# A nanobody against DnaA

The target is the chromosomal replication initiator protein DnaA from Anaerotignum sp., possibly a single domain of it.

Target sequence: MTASKRSNNIAYPRQIAMYLSRQMLDLSLPKLGEHFGGRDHTTIIHGINKIQENLKTDKNLQNVIFELENRIKGE

Starting nanobody, numbered sequentially along the chain: QVQLVESGGGLVQPRGSLRLSCAASGFTLLPLLMSWYRQAPGKEREMVSTIFILLGSTNYSDSVKGRFTISRDNAKNTVYLHMNSLKPEDTAVYYCNAEDLKISPWGQGTQVTVSS

Computed backbone of the complex, before any changes:
């Protein structure tokens, strides 16, 4: 991973954005749909669930989410 | 003391281009989402584009896909809306919004007018 391409090495960047927006901002599904291009509730729920499921086993995703959460909280 | 300040609006010919800027200041932490909305006379405000700041993930309404591009300058806490192939129906006041952990501020808006 190079520093100039760091974002290209993150799997599921859109789904991570949905997940973090839901978890940390507590945005409603309609509001998330607005921000993520008018996506319906099913697409939003699927994207969040994909991240939640992959967090159980994907160590790289665990590290990415942990680091992003810390940056958002300022820790 | 959180502020969002839009700029770059104006009068433009059809098929022309404009770049809007939204400068964010006073945030203790970076905003999580920054968005452009627009409101034409007699219509409800609608989402145009959103960016997830930390990852740079972007989203667009169907009405602007392929014509508008949202981008960020993290060093300046500024987002841009690059508008190309402008149409009279793009005429509206364009507002910047941020979603932060505590607040969801809005800018004052900048007028974009595409002559018919």
């Amino acid at each position: 991973m190079t520093a100039s391409k760091r974002s290209n090495n993150i799997a599921y960047p859109r789904q991570i954005a949905m997940y973090l927006s839901r978890q940390m901002l507590d945005l409603s599904l309609p509001k998330l749909g607005e921000h993520f291009g008018g996506r319906d509730h099913t697409t939003i729920i699927h994207g969040i669930n994909k991240i939640q499921e992959n967090l159980k086993t994907d160590k790289n995703l665990q590290n990415v989410i942990f680091e992003l959460e810390n940056r958002i909280k300022g820790e | 003391q959180v502020q969002l300040v839009e700029s770059g609006g104006g009068l433009v010919q059809p098929r022309g281009s404009l770049r809007l800027s939204c400068a964010a200041s006073g945030f203790t932490l970076l905003p999580l989402l920054m968005s452009w909305y627009r409101q034409a006379p007699g219509k409800e405000r609608e989402m145009v584009s959103t960016i997830f700041i930390l990852l740079g993930s972007t989203n667009y309404s169907d009405s602007v896909k392929g014509r508008f591009t949202i981008s960020r300058d993290n060093a300046k806490n500024t987002v841009y809306l690059h508008m190309n192939s402008l149409k009279p129906e793009d005429t509206a006041v364009y507002y910047c919004n941020a979603e932060d952990l505590k607040i969801s501020p809005w800018g004052q808006g900048t007028q974009v007018t595409v002559s018919s």

All structures and binding effects here are model predictions, and experiments might show something different.

## Contacts around target H35 and F36

The variant L33K is expected to be a much weaker binder than the starting design. In the starting complex, L33 of the nanobody's CDR1 rests against target L25 and H35. With lysine there, no reliable binding pose emerges. Lysine carries a charge that is costly to shield from water, so it is probably a poor match for a site that leucine fills through nonpolar contact. The starting design remains the template, the best design so far and the one to which the next replacement is applied.

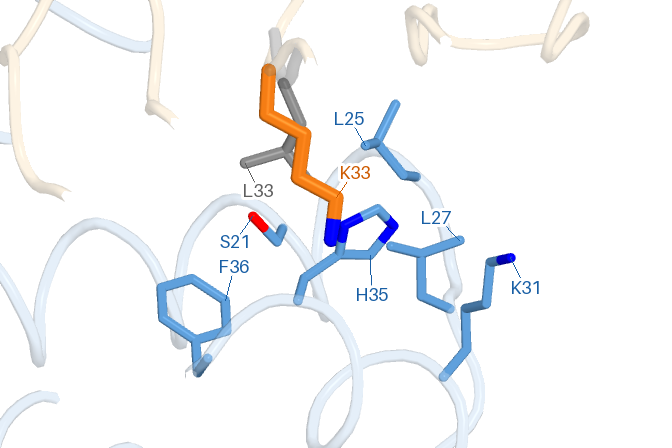
L33K overlaid on the template's pose near target L25 and H35, with the old side chain in gray, the new one in orange and target residues in blue. Each close-up shows one of several predicted models, with close polar atoms joined by dashes; the text counts only contacts that most of the models share.

For N59G, in CDR2, the predicted effect is strongly negative. The nanobody's N59 forms a hydrogen bond with target R14 and lies against target F36, whereas the glycine variant cannot be placed on the target with confidence. Glycine has no side chain to supply either interaction, and it makes the backbone more flexible. Either loss could contribute, and the asparagine is kept.

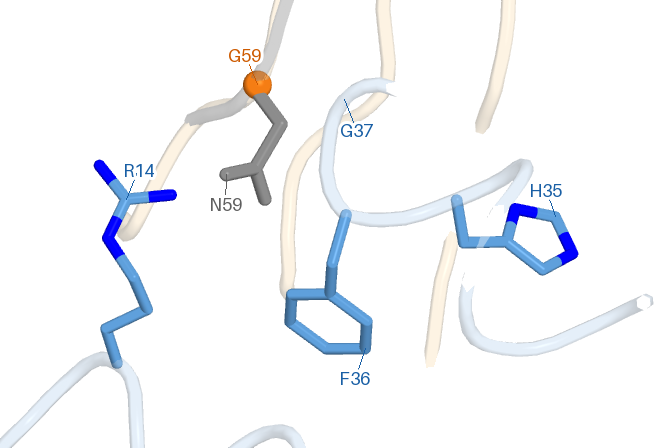
N59G overlaid on the template's pose, beside target R14, H35, F36 and G37.

## CDR3 and CDR1 near target L25 and H35

D100W, in CDR3, is predicted to be advantageous. Both the old aspartate and the new tryptophan only graze target L25, so the direct contacts do not explain the gain. The differences appear elsewhere: nanobody L32 now also meets target L20 and S21, and nanobody F52 reaches target I16. The replacement may let the nanobody settle more closely onto the hydrophobic surface of the target. This variant becomes the template.

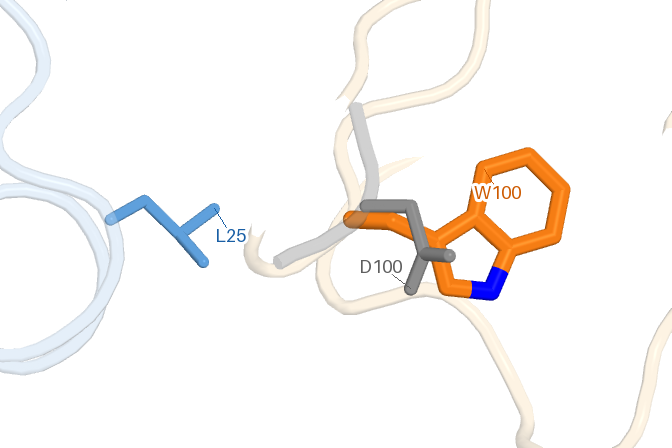
Close-up of D100W next to target L25.

L32F ranks far lower than the new template. The nanobody's L32, in CDR1, sits among target L20, S21, L25 and I72, and phenylalanine touches the same residues. The contacts alone therefore give no reason for the drop. A plausible inference is that the site is selective for shape, and that a larger, flat ring fits it less comfortably than a branched aliphatic chain. Leucine stays.

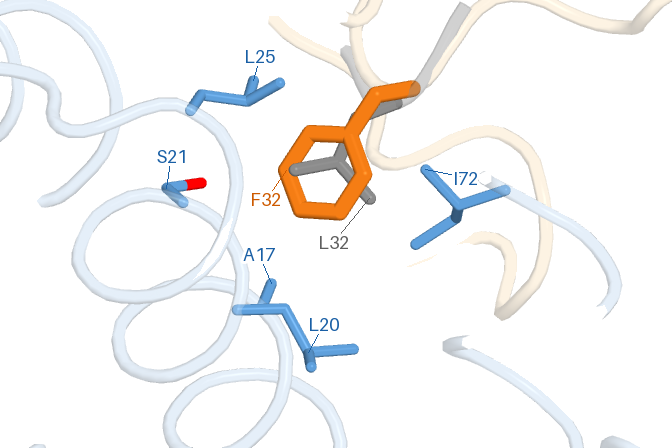
L32F among target A17, L20, S21, L25 and I72.

The replacement S35E is predicted to be severely damaging. The nanobody's S35 makes a hydrogen bond to target H35, and with glutamate the complex has no dependable pose. Glutamate can accept a hydrogen bond from histidine, but it is longer than serine and carries a charge. There may simply be no room for it at the distance where a small hydroxyl works, and the template retains serine.

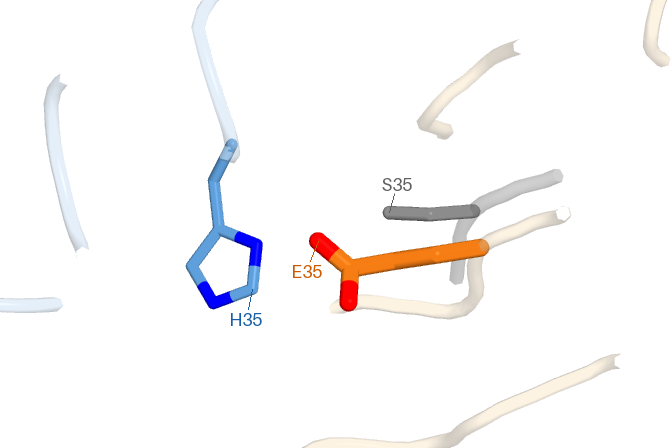
Close-up of S35E with target H35.

With E99P, the nanobody is expected to be a far weaker binder. In the template, E99 of CDR3 lies against target L27 and H35, forms a hydrogen bond with that histidine and makes a salt bridge to target K31. The proline variant yields no convincing complex. Proline removes the carboxylate and also restricts the backbone at the base of the loop, so lost interactions and an altered loop shape are both possible causes. The replacement is discarded.

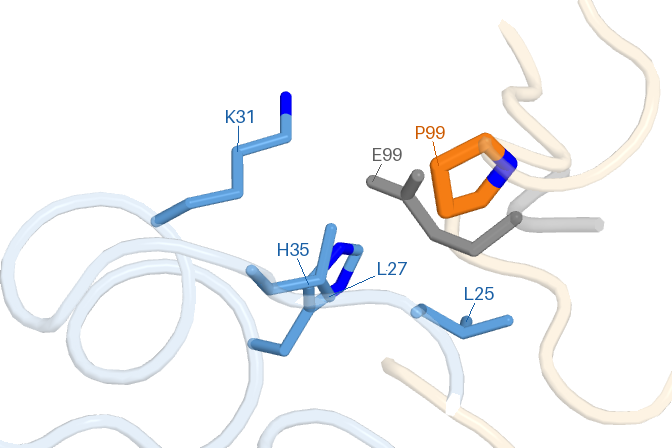
E99P overlaid on the template's pose, near target L25, L27, K31 and H35.

The predicted effect of L33H is strongly negative. In the current template, the nanobody's L33 leans on target H35, and a histidine in its place leaves the binding pose uncertain. Histidine is often uncharged, so a positive charge is unlikely to be the whole explanation for the earlier lysine result. Both replacements bring polar nitrogen atoms and a different shape, which suggests that this position favors a compact nonpolar side chain. L33 is retained.

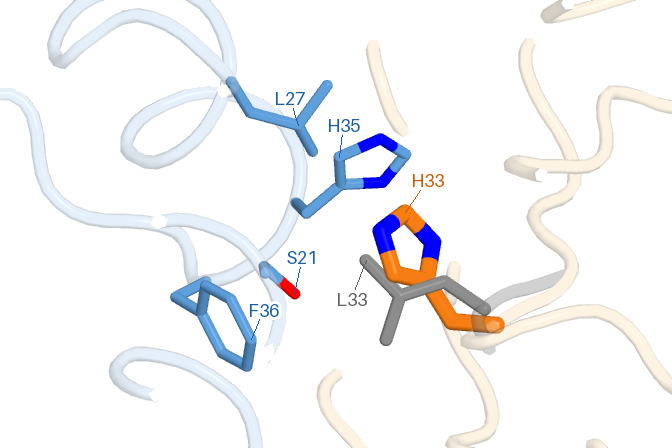
L33H overlaid on the template's pose, with target S21, L27, H35 and F36.

L32E ranks far below the template. The nanobody's leucine is surrounded by target L20, S21, L25 and I72, a largely hydrophobic group with no positive charge to offer a carboxylate. Glutamate would probably have to shed water with little in return. Phenylalanine at least preserved the contacts of this position, whereas glutamate gives no trustworthy pose at all. The template is unchanged.

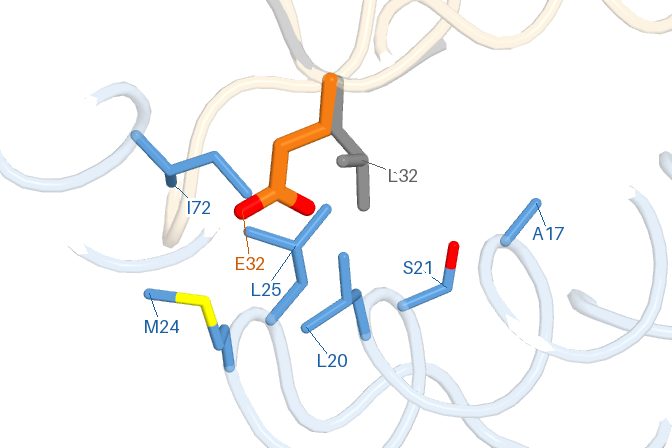
L32E overlaid on the template's pose, among target L20, S21, M24, L25 and I72.

## CDR2 and the neighboring loops

The variant L55F is expected to be a weaker binder. The nanobody's L55, in CDR2, contacts target I10, P13, I16 and L68, and phenylalanine keeps all of these partners. Its neighbors fare less well: nanobody F52 loses target I16, and nanobody L54 loses target R71. The larger ring may hold its own place by pushing the rest of the loop slightly away. The template keeps leucine.

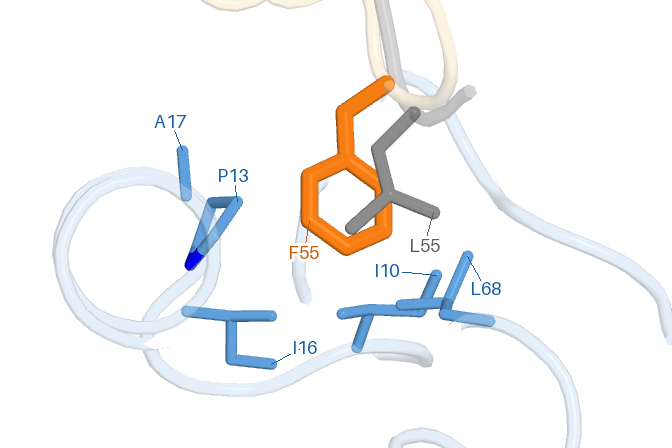
L55F beside target I10, P13, I16, A17 and L68.

L29Y+N59D ranks higher than the template. In CDR1, the nanobody's L29 touches target G74, while the tyrosine only brushes target R71 and I72. In CDR2, the nanobody's N59 makes hydrogen bonds to target R14 and to the backbone of target H35 and F36. Aspartate stays against F36 and trades those hydrogen bonds for salt bridges with target R14 and R39.

The surrounding contacts shift as well. Nanobody Y37 gains a hydrogen bond to target H35 as nanobody T50 loses one, and nanobody M47 and F52 pick up target G37 and P13, respectively. A negative charge beside the arginines is an appealing explanation for the gain, but this variant alone cannot separate the replacements. Both enter the template, alongside W100.

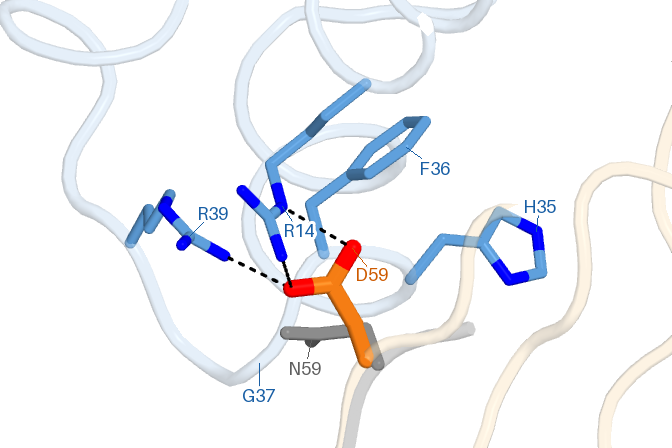
The N59D replacement among target R14, H35, F36, G37 and R39.

L32N is predicted to be highly damaging. The nanobody's L32 still occupies the site formed by target L20, S21, L25 and I72, and the asparagine variant has no well-defined pose. Asparagine is neutral and close to leucine in size and branching, so the likely problem is its polar amide. Together with the phenylalanine and glutamate variants, this suggests that the site needs both hydrophobicity and a suitable shape. Leucine is kept.

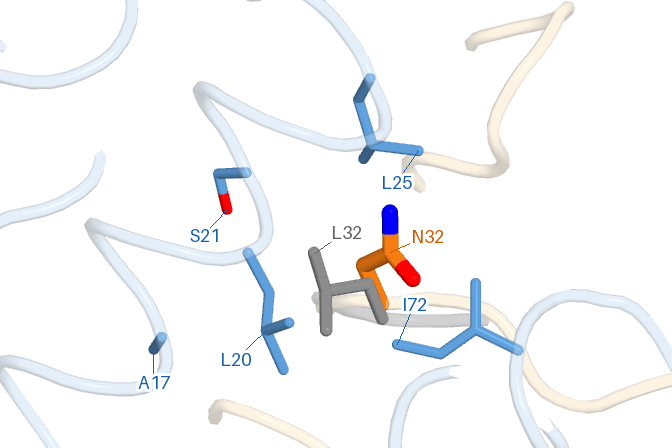
L32N overlaid on the template's pose, among target A17, L20, S21, L25 and I72.

For Y29L, which restores the original CDR1 residue, the predicted effect is positive. The tyrosine's glancing contact with target R71 and I72 gives way to leucine resting on target G74, and nanobody L101 gains contact with target K73. Some interactions disappear: the hydrogen bond from nanobody Y37 to target E34, the contact of nanobody L54 with target I72, and a backbone hydrogen bond from nanobody T58 to target R14. A variant can thus rank higher while giving up contacts.

This result also untangles the earlier pair. The variant differs from the D100W design only by N59D and ranks above it, so the aspartate accounts for that gain, while the tyrosine appears to have been a handicap. Y29L is carried forward, leaving N59D and D100W as the template's differences from the start.

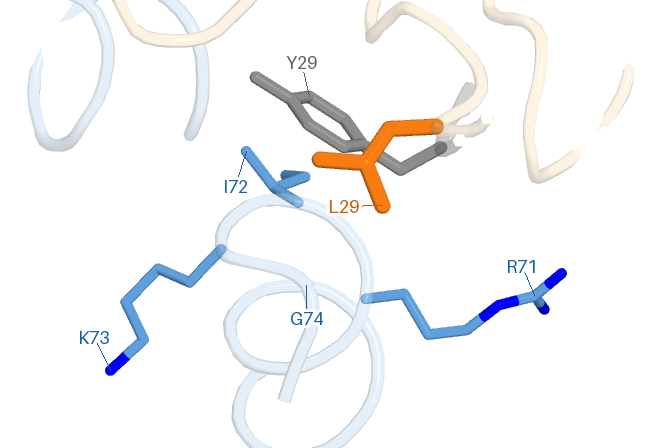
Y29L near target R71, I72, K73 and G74.

L54M+W100R is predicted to be tolerated, ranking about level with the template. The nanobody's L54 lies against target L68 and R71, and methionine keeps these contacts while extending to target I72. At nanobody position 100, arginine skims target L25 just as tryptophan does. Elsewhere, nanobody T58 recovers its backbone hydrogen bond to target R14, and target I72 gains nanobody L101 as a partner but loses nanobody L32.

Methionine is a flexible, nonpolar stand-in for leucine, and position 100 has little direct contact to disturb. Both replacements may be nearly neutral, or their effects may cancel. With no clear gain, neither is adopted.

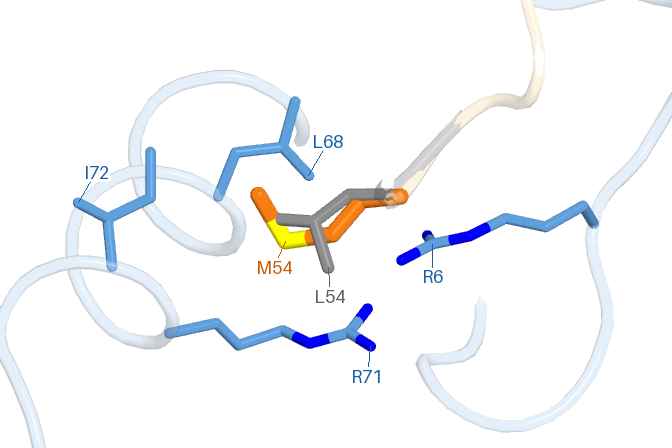
The L54M replacement with target R6, L68, R71 and I72.

## CDR2 against target I16 and L68

L54Y is expected to be a much weaker binder. Where the nanobody's leucine contacts target L68 and R71, tyrosine contacts R71 and I72, giving up L68. Nanobody L33 also loses target F36, and nanobody L55 loses target I10. Since methionine kept L68 in a tolerated variant, the rigid bulk of the ring may be the difficulty, displacing contacts beyond its own site. L54 remains in the template.

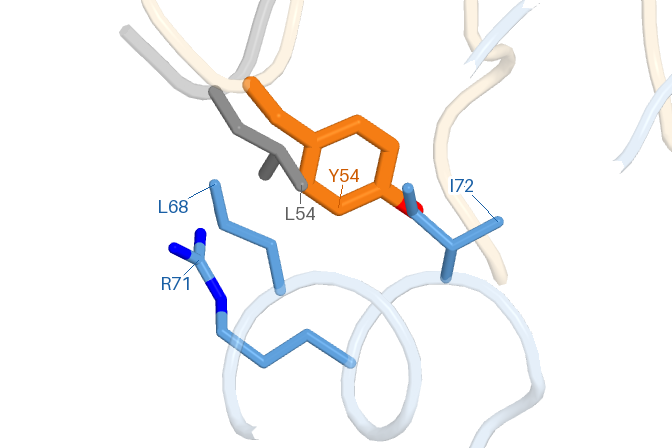
L54Y next to target L68, R71 and I72.

The variant F52E ranks far lower. The nanobody's F52 covers target P13, I16 and A17, all nonpolar, and with glutamate no credible pose is found. The replacement removes a broad hydrophobic surface and sets a charge against residues that cannot compensate for it, which probably explains the result. It is not carried forward.

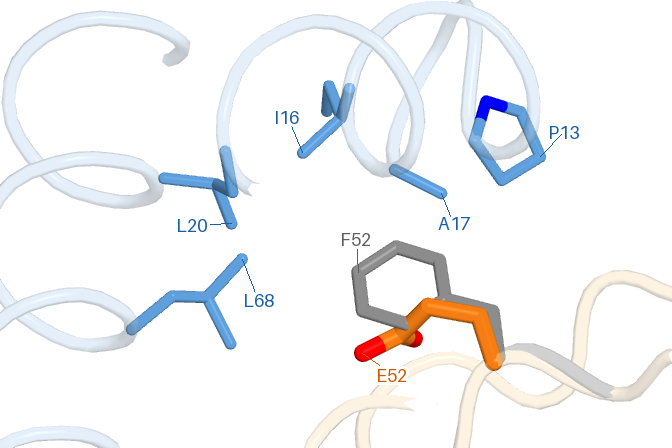
F52E overlaid on the template's pose, near target P13, I16, A17, L20 and L68.

F52Y is also predicted to be very damaging. Tyrosine retains the ring with which the nanobody's F52 meets target P13, I16 and A17, yet the complex again lacks a reliable pose. The only chemical addition is a hydroxyl group, which may clash with the target or be buried without a hydrogen-bonding partner. Both replacements at this position point to a preference for a wholly nonpolar side chain, and phenylalanine stays.

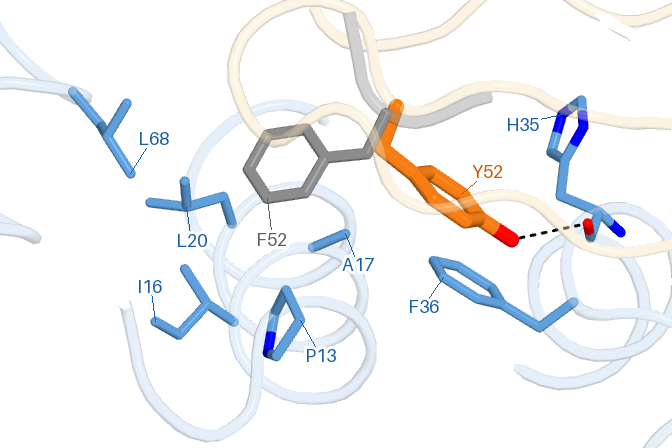
F52Y overlaid on the template's pose, with target P13, I16, A17, L20 and F36.

The predicted effect of L55I is large and negative. The nanobody's leucine reaches target I10, P13, I16 and L68, whereas isoleucine keeps only I10 and L68. Nanobody L54 gains target I72, but nanobody M47, F52 and L101 lose target H35, P13 and K73, respectively. Isoleucine has the same composition as leucine and branches closer to the backbone, which may change both its reach and the conformation of the loop. As with phenylalanine here, being hydrophobic seems insufficient without the matching shape. The template keeps L55.

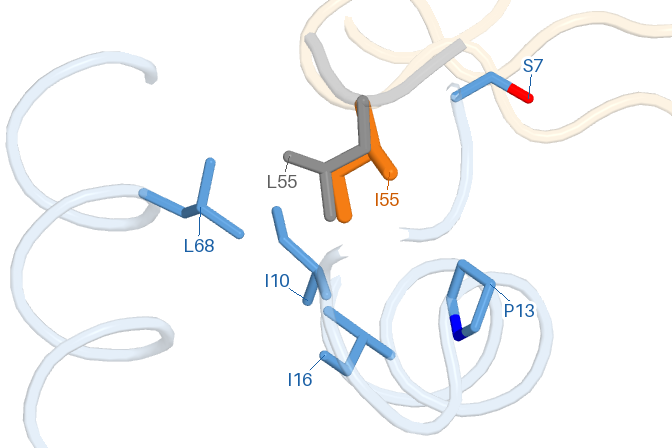
L55I among target S7, I10, P13, I16 and L68.

## What the target favors

The best design overall is N59D+D100W. It ranks far higher than the starting nanobody, and its interface is predicted with confidence.

Final sequence: QVQLVESGGGLVQPRGSLRLSCAASGFTLLPLLMSWYRQAPGKEREMVSTIFILLGSTDYSDSVKGRFTISRDNAKNTVYLHMNSLKPEDTAVYYCNAEWLKISPWGQGTQVTVSS

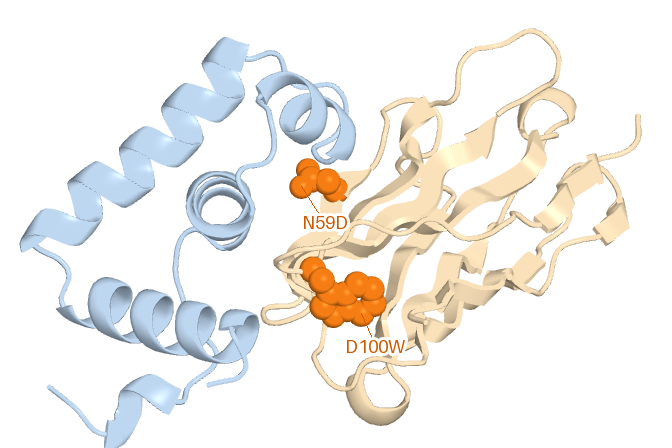
The whole final complex, with the target in pale blue, the nanobody in pale orange and the side chains that differ from the start as orange spheres.

The predictions favor closely fitted nonpolar side chains across the target's hydrophobic surface. Nanobody L32 suits the site among target L20, S21, L25 and I72. Nanobody F52 covers target P13, I16 and A17, while nanobody L55 spans target I10, P13, I16 and L68. Nanobody position 54 favors leucine, or possibly methionine, against target L68 and R71.

Around target H35, the predictions favor a nonpolar leucine at nanobody position 33, a small hydrogen-bonding serine at 35 and a glutamate at 99. Nanobody Y37, M47 and T50 also contact this histidine, although no variant tests them. Beside target R14 and R39, nanobody position 59 prefers aspartate to asparagine, and glycine fares poorly. At the margins, leucine ranks above tyrosine at nanobody position 29, and tryptophan ranks above aspartate at 100 despite little direct contact.

The changes to avoid, by these predictions, are polar or charged groups at nanobody positions 32, 33 and 52, aromatic rings at 32, 54 and 55, isoleucine at 55, glutamate at 35 and proline at 99. Even a conservative replacement can be costly in the closely packed sites, whereas a charge matched to the target's arginines is expected to strengthen binding.